Researcher: The target is a nuclear transport factor 2 family protein from Chloroflexota: MDYLQQVNMVEDYLKSLNNFDLDQYLLLFTPDCVVNDPYGSAEFRGENGQRKFFTGMTETWHFFEMRTDSVYPGGNDRLAVRWSVSGTAKNAKTAEFSGISVFQFAGDKISRLDAYWHLGNMLAQIRE

The starting minibinder is: NDDNSPEGLAKKALARRIAEKYIRLAKATDDEDLKTEHYVAAVLAYQEGFGFWYGVQFVLNHK

A model of the two together, with the target as the first chain:
């Protein structure tokens, strides 16, 4: 997968989250994809894992807008992305936070995603 | 499948109890750094039985 295809895949990933589109989200991953988001939390493996992550996200947020800030190439099999999120949680509180994700690709799909962001910073904005 | 086994249900119950402990610790302190540390610990404990975002939801919905 070349650089432009990798960037397009990341944009499709962001779009699926931003539109709360589970079917489009699930199409982006290999059958055995591993997601660590945030890294250090429990892994999400395979289609059931990706569904569980996505469903949890859509039940937490009323509004979620993730944007690419910077993109860093990693050869022909990975892409590093700095991103930002603006969100309104179900409890009506808002958060602004950012992080870095490394996307690994196999064929035309995401095979691994490791995301690094400050859970405590985000949580402080939306907790009571 | 394994989530609903006796072992899976026990894991979920333990995760909930640990998360509740950390929420109580977070509410008991006025130190904002320690409060944040405890709420993060609650999320990470709860997620072991339920999933990351459900850990976040547990903290948000706990009164």
């Amino acid at each position: 997968m070349d650089y432009l295809q990798q960037v397009n895949m990341v944009e499709d990933y962001l779009k699926s989250l931003n539109n709360f589109d589970l079917d489009q989200y699930l199409l982006l991953f290999t059958p055995d994809c591993v997601v660590n988001d945030p890294y250090g939390s429990a892994e999400f493996r395979g289609e059931n894992g990706q569904r569980k992550f996505f469903t949890g996200m859509t039940e937490t947020w009323h509004f979620f807008e993730m944007r690419t800030d910077s993109v860093y190439p990693g050869g022909n099999d990975r892409l590093a992305v700095r991103w930002s999120v603006s969100g309104t949680a179900k409890n009506a509180k808002t958060a602004e936070f950012s992080g870095i994700s490394v996307f690994q690709f196999a064929g035309d799909k995401i095979s691994r995603l490791d995301a690094y962001w400050h859970l405590g910073n985000m949580l402080a904005q939306i907790r009571e | 499948n394994d989530d609903n086994s006796p072992e899976g249900l026990a894991k979920k119950a333990l995760a909930r109890r640990i998360a509740e402990k950390y929420i109580r610790l977070a509410k008991a302190t006025d130190d904002e750094d320690l409060k944040t540390e405890h709420y993060v610990a609650a999320v990470l404990a709860y997620q072991e039985g339920f999933g990351f975002w459900y850990g976040v939801q547990f903290v948000l919905n706990h009164k």

Modeller: Every structure and binding outcome here is predicted, and none is measured.

Researcher: How would you categorise the binder mutant Val40→Leu, Phe50→Gln: affinity-enhancing, reducing or neutral?

Modeller: Strongly affinity-reducing in the prediction. Leu40 still meets target Leu119, but position 50 loses its backbone hydrogen bond to target Lys52. The binder's Gln47 also loses its hydrogen bond to the backbone of target Ala42. The starting design remains the running best.

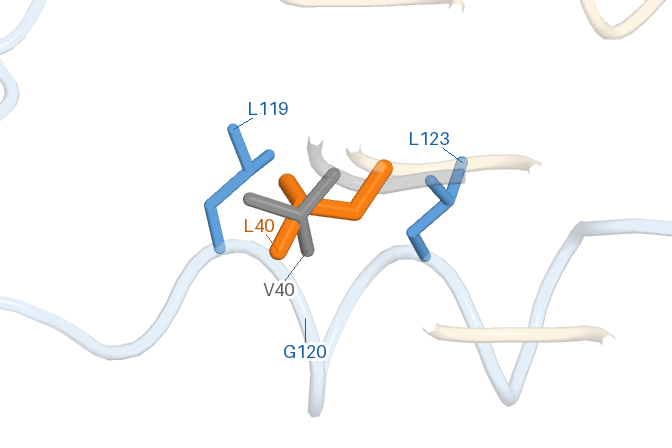
Val40→Leu, with the old side chain gray, the new one orange, and target Leu119, Gly120 and Leu123 blue. The close-ups each come from a single predicted structure, whose polar contacts are dashed; a bond that most other predictions lack is treated as absent in the text.

Researcher: Does the Leu44→Ala, Phe50→Gln, Gln57→Met, Val59→Ala mutant lose affinity?

Modeller: Yes, predicted affinity falls sharply. The alanines no longer reach target Leu119 and Leu123, and hydrogen bonds to target Ala42, Lys52, Gly56 and Thr60 disappear. No single change can be blamed.

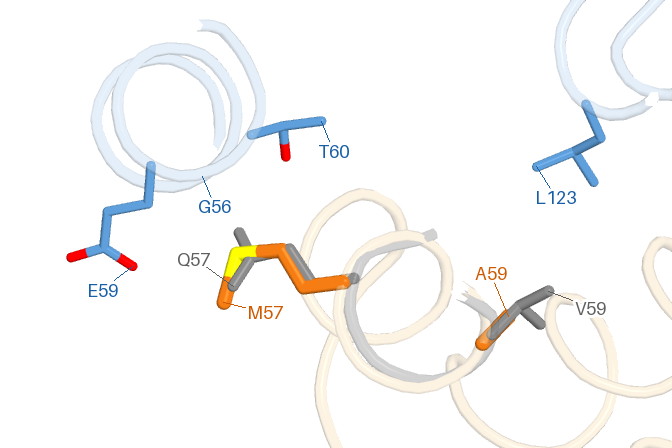
Gln57→Met and Val59→Ala with target Gly56, Glu59, Thr60 and Leu123.

Researcher: Do Leu44→Met and Phe52→Val make the association less stable?

Modeller: No, modelled stability is about the same, and neither is kept. Binder position 44 trades target Leu119 for Ser41. Phe52 rests against target Pro38, Phe44, Trp117 and Leu119, whereas valine retains only Pro38. The contacts don't explain why this costs so little.

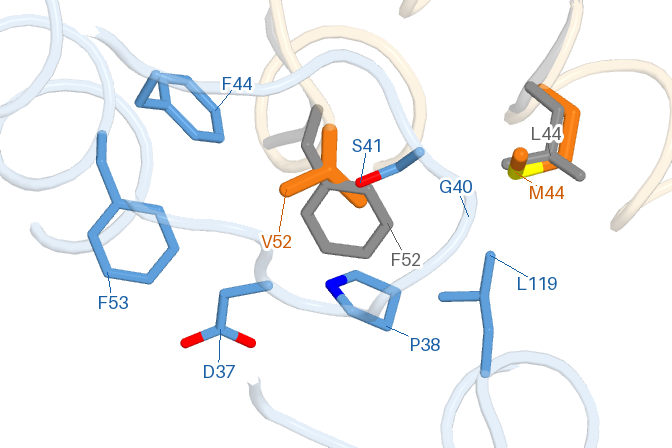
Phe52→Val and Leu44→Met with target Pro38, Ser41, Phe44 and Leu119.

Researcher: How would you categorise Lys35→Ala, Gln47→Thr, Phe50→Ala and Gly51→Ala together?

Modeller: Predicted to be strongly affinity-reducing, with no reliable bound arrangement. The replaced residues meet target Arg127, Ser41, Ala42 and Lys52. The binder's Gly51 links its second and third helices, a turn that may need glycine's flexibility.

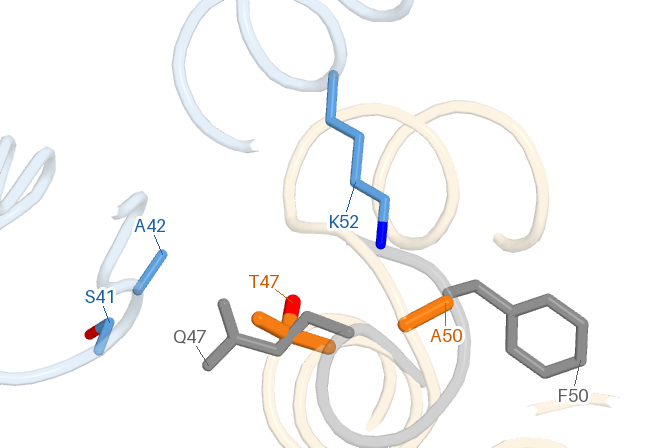
Gln47→Thr and Phe50→Ala with target Ser41, Ala42 and Lys52.

Researcher: Does the Gly49→Tyr, Gln57→Ser mutant lose affinity?

Modeller: No, it gains predicted affinity and becomes the running best. Tyr49 only grazes target Lys52, and Ser57 gives up glutamine's hydrogen bonds to target Gly56 and Thr60. However, the backbone of binder Trp53 now bonds to that threonine, and binder Glu32 and Thr36 gain hydrogen bonds to target Arg127. The benefit may come from a shift in how the binder sits.

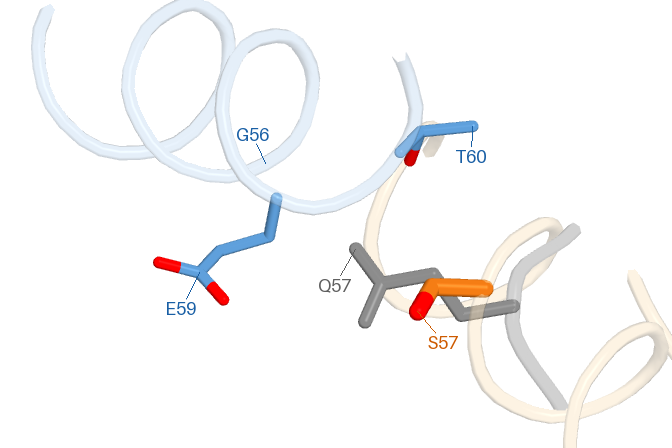
Gln57→Ser with target Gly56, Glu59 and Thr60.

Researcher: Do Lys35→Trp, Thr36→Asp, Gln47→Trp and Trp53→Ile make the association less stable?

Modeller: Yes, the predicted association is far less stable, and the binder's placement becomes uncertain. Its Trp53 normally nestles among target Phe53, Met57, Trp61, Trp117 and Met122. Isoleucine probably cannot fill that hydrophobic pocket, though the other changes may also hurt.

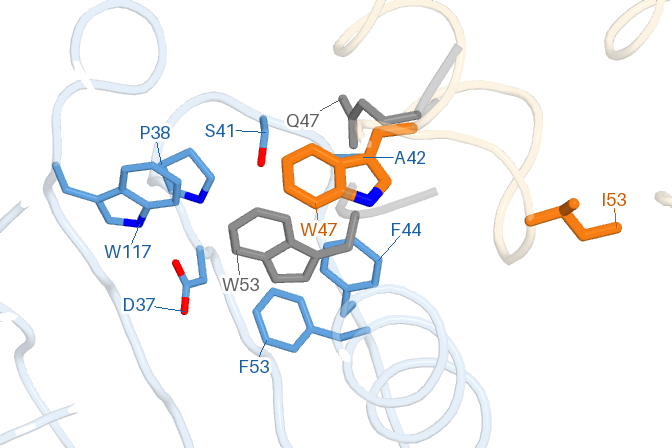
Trp53→Ile and Gln47→Trp, laid onto the earlier pose, with target Ser41, Ala42, Phe53 and Trp117.

Researcher: Which category fits Val40→Ser, Tyr49→Leu, Phe50→Met and Phe52→Trp?

Modeller: Affinity-neutral as computed, so the running best stands. Trp52 keeps phenylalanine's partners and adds a hydrogen bond to the backbone of target Asp37, while Leu49's backbone bonds to target Lys52. Ser40 loosens against target Leu119, and hydrogen bonds to target Arg127 vanish, perhaps cancelling the gains.

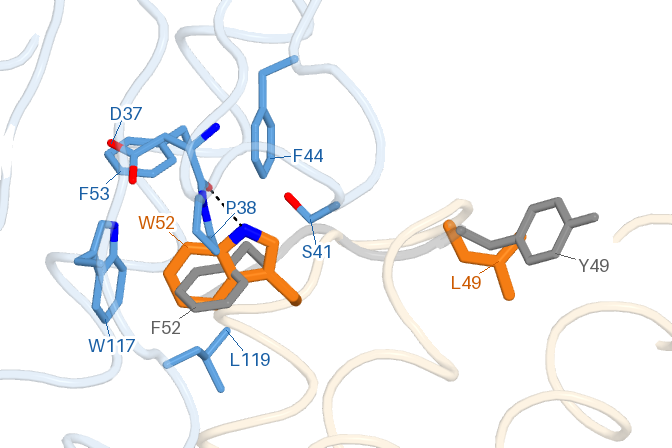
Phe52→Trp and Tyr49→Leu with target Asp37, Pro38, Phe44 and Trp117.

Researcher: Does the Lys27→Arg, Ala28→Lys mutant lose affinity?

Modeller: No, predicted affinity rises, and both changes join the running best. On the binder's first helix, Lys27 hardly reaches target Glu128, whereas arginine forms a salt bridge with it. That is the likelier cause, since position 28 makes no lasting contact either way, but neither change appears alone.

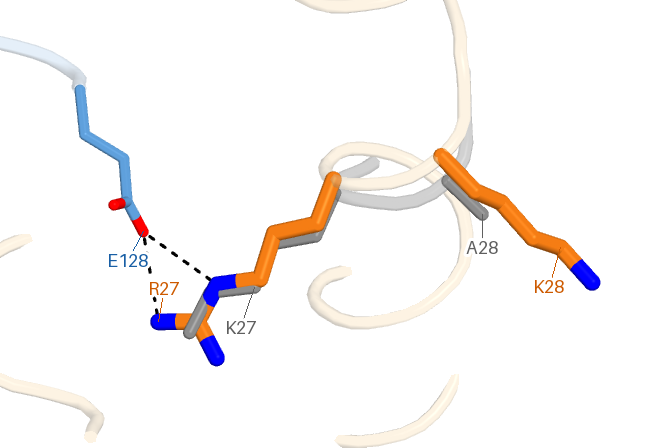
Lys27→Arg and Ala28→Lys with target Glu128.

Researcher: Do Glu32→Leu, Tyr49→Gln, Phe52→Asp and Leu60→Ala destabilise the association?

Modeller: Yes, greatly in the prediction, which yields no trustworthy complex. Leucine cannot reproduce Glu32's salt bridge to target Arg127, and alanine shortens the side chain lying against target Ile126. Asp52 would bring charge into a hydrophobic patch. Any of these could contribute.

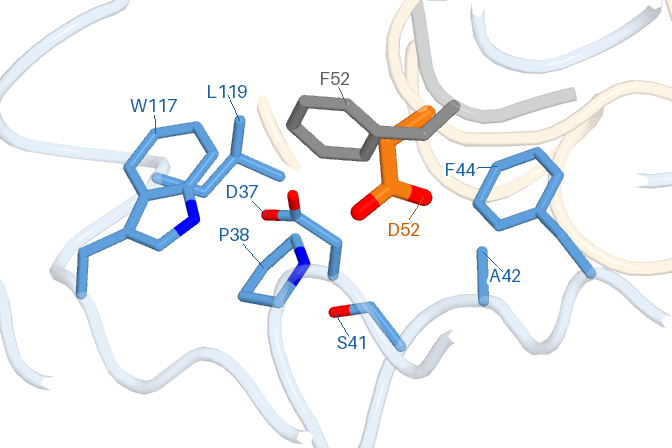
Phe52→Asp with target Pro38, Phe44, Trp117 and Leu119.

Researcher: How would you categorise Leu9→Asp with Val59→Leu?

Modeller: Affinity-reducing, as modelled. Position 9 has no steady contact before or after. Leu59 reaches target Leu123, which valine does not in the running best, but binder Tyr39 loses its own contact with that residue.

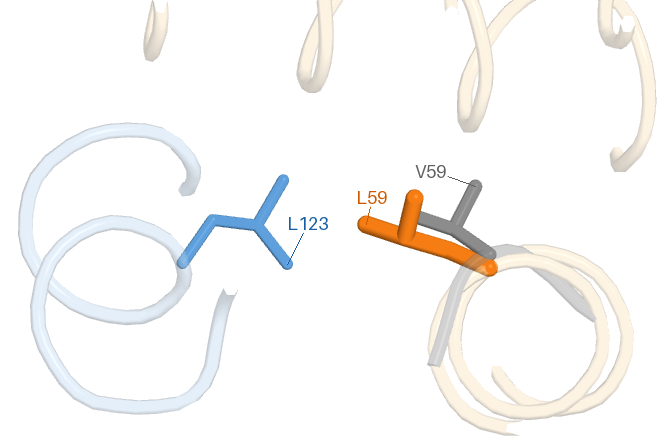
Val59→Leu beside target Leu123.

Researcher: Does the Asn1→Asp, Val59→Leu mutant lose affinity?

Modeller: Yes, predicted affinity is lost. Position 1 stays off the interface, and the same exchange occurs around target Leu123. The repetition points to Val59→Leu, whose extra bulk may disturb neighbouring packing.

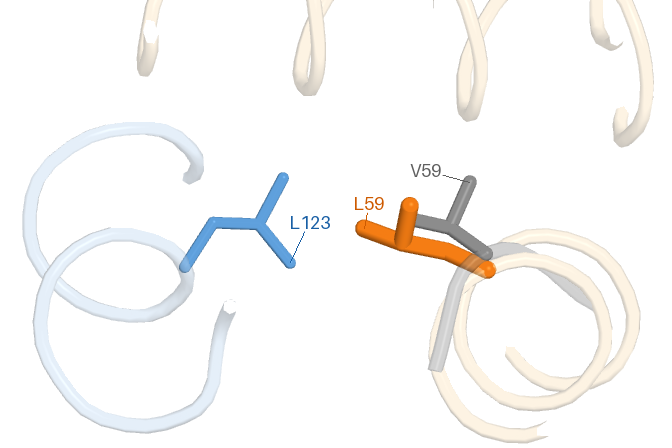
Val59→Leu with target Leu123.

Researcher: Do Thr36→Asn, Ala45→Val, Phe50→Val and His62→Phe make the association less stable?

Modeller: No, it is predicted to become more stable, making this the running best. Asn36 keeps threonine's contacts with target Ala124 and Arg127, and its amide adds a hydrogen bond to the backbone of target Gly120. Position 50 still just brushes target Lys52, while 45 and 62 make no steady contact. The new bond is a plausible contributor, but its effect isn't isolated.

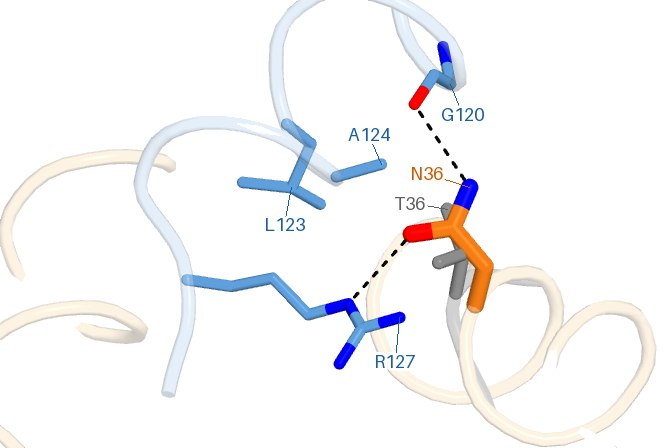
Thr36→Asn with target Gly120, Ala124 and Arg127.

Researcher: Which category fits Val43→Ala with Gly51→Ala?

Modeller: Strongly affinity-reducing by prediction, with no dependable binding position. Val43 leans on target Leu123, while Gly51 skims target Phe44 and Lys52. Lost packing or a strained turn could be responsible. Both mutants carrying Gly51→Ala fail to settle on the target.

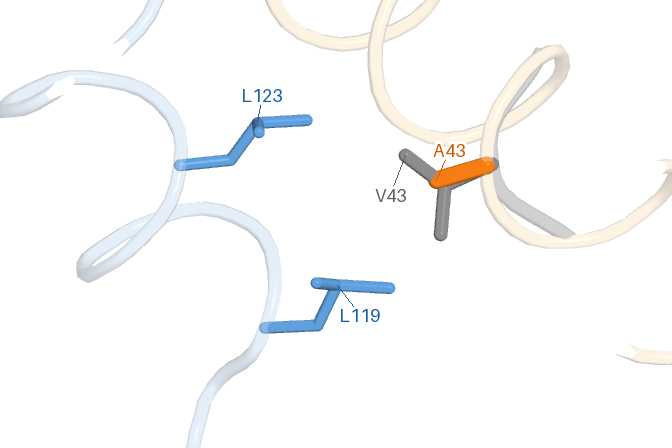
Val43→Ala, laid onto the earlier pose, with target Leu119 and Leu123.

Researcher: Does the Val40→Ile, Gln47→Leu mutant lose affinity?

Modeller: Yes, a large loss is predicted. Position 40 moves from target Leu119 to Gly120. Leu47 scarcely meets target Ser41 and has no amide to bond with target Ala42. That bond is also missing in the first two mutants, suggesting it matters.

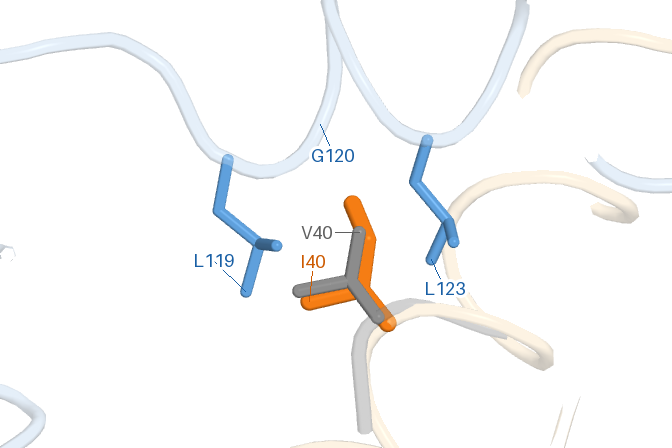
Val40→Ile with target Leu119, Gly120 and Leu123.

Researcher: Do Tyr39→Arg and Phe52→Asn make the association less stable?

Modeller: Yes, far less stable as computed, and no convincing complex emerges. Tyr39 lies against target Arg127 and hydrogen-bonds to target Glu128, so arginine there might be repelled by the former. Polar Asn52 probably suits phenylalanine's hydrophobic surroundings poorly.

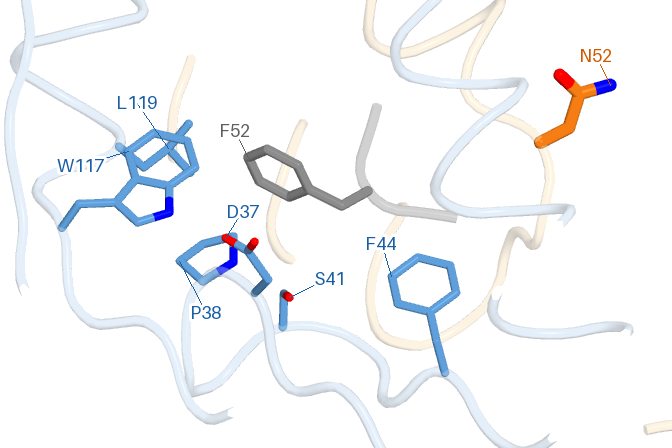
Phe52→Asn, laid onto the earlier pose, with target Pro38, Phe44, Trp117 and Leu119.

Researcher: How would you categorise Asn36→Asp with Tyr54→Gln?

Modeller: Affinity-reducing in the prediction. Asp36 gains a salt bridge to target Arg127 but lets go of target Gly120 and Ala124. Unlike asparagine, it cannot donate a side-chain hydrogen bond. Gln54 bonds to the backbone of target Lys52 but loses tyrosine's contacts with target Thr55 and Glu59. The losses apparently outweigh the gains.

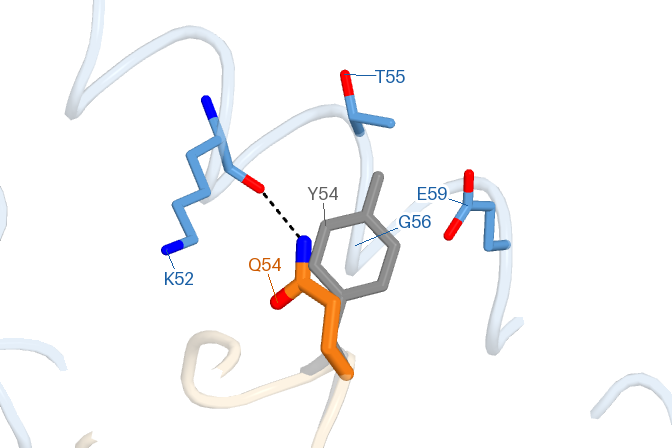
Tyr54→Gln with target Lys52, Thr55, Gly56 and Glu59.

Researcher: Which design is best overall?

Modeller: The one carrying Lys27→Arg, Ala28→Lys, Thr36→Asn, Ala45→Val, Gly49→Tyr, Phe50→Val, Gln57→Ser and His62→Phe. It is predicted to bind far better than the start, with a confidently modelled interface.

Its sequence is: NDDNSPEGLAKKALARRIAEKYIRLARKTDDEDLKNEHYVAAVLVYQEYVGFWYGVSFVLNFK

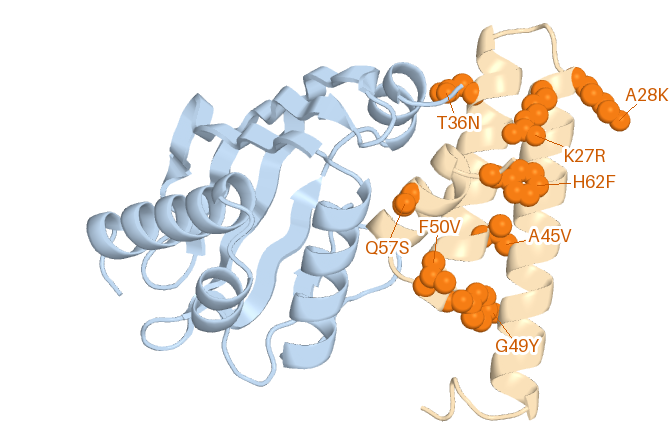
The final complex, with the target pale blue, the binder pale orange and side chains differing from the start as orange spheres.

Researcher: What does this target want from a binder?

Modeller: The predictions favor a hydrophobic centre, with binder Trp53 in the aromatic and methionine-lined pocket and a nonpolar residue at 52. Phenylalanine serves there, and valine and tryptophan are tolerated in combinations. Binder Val40, Val43, Leu44, Val56 and Leu60 cover the target helix from Leu119 to Ile126, while binder Tyr54 lies along target Lys52 to Glu59.

Around that centre, they favor matched polar groups. Binder Gln47 and Asn36 offer amides to the target backbone, binder Glu32 and Arg27 pair with target Arg127 and Glu128 respectively, and binder Tyr39 touches both.

They disfavor binders with aspartate or asparagine at 52, aspartate at 36, glutamine at 50 or larger aliphatic residues at 40 or 59, and those that replace Gln47, Gly51 or Trp53. Each caution is inferred from mutants carrying several changes.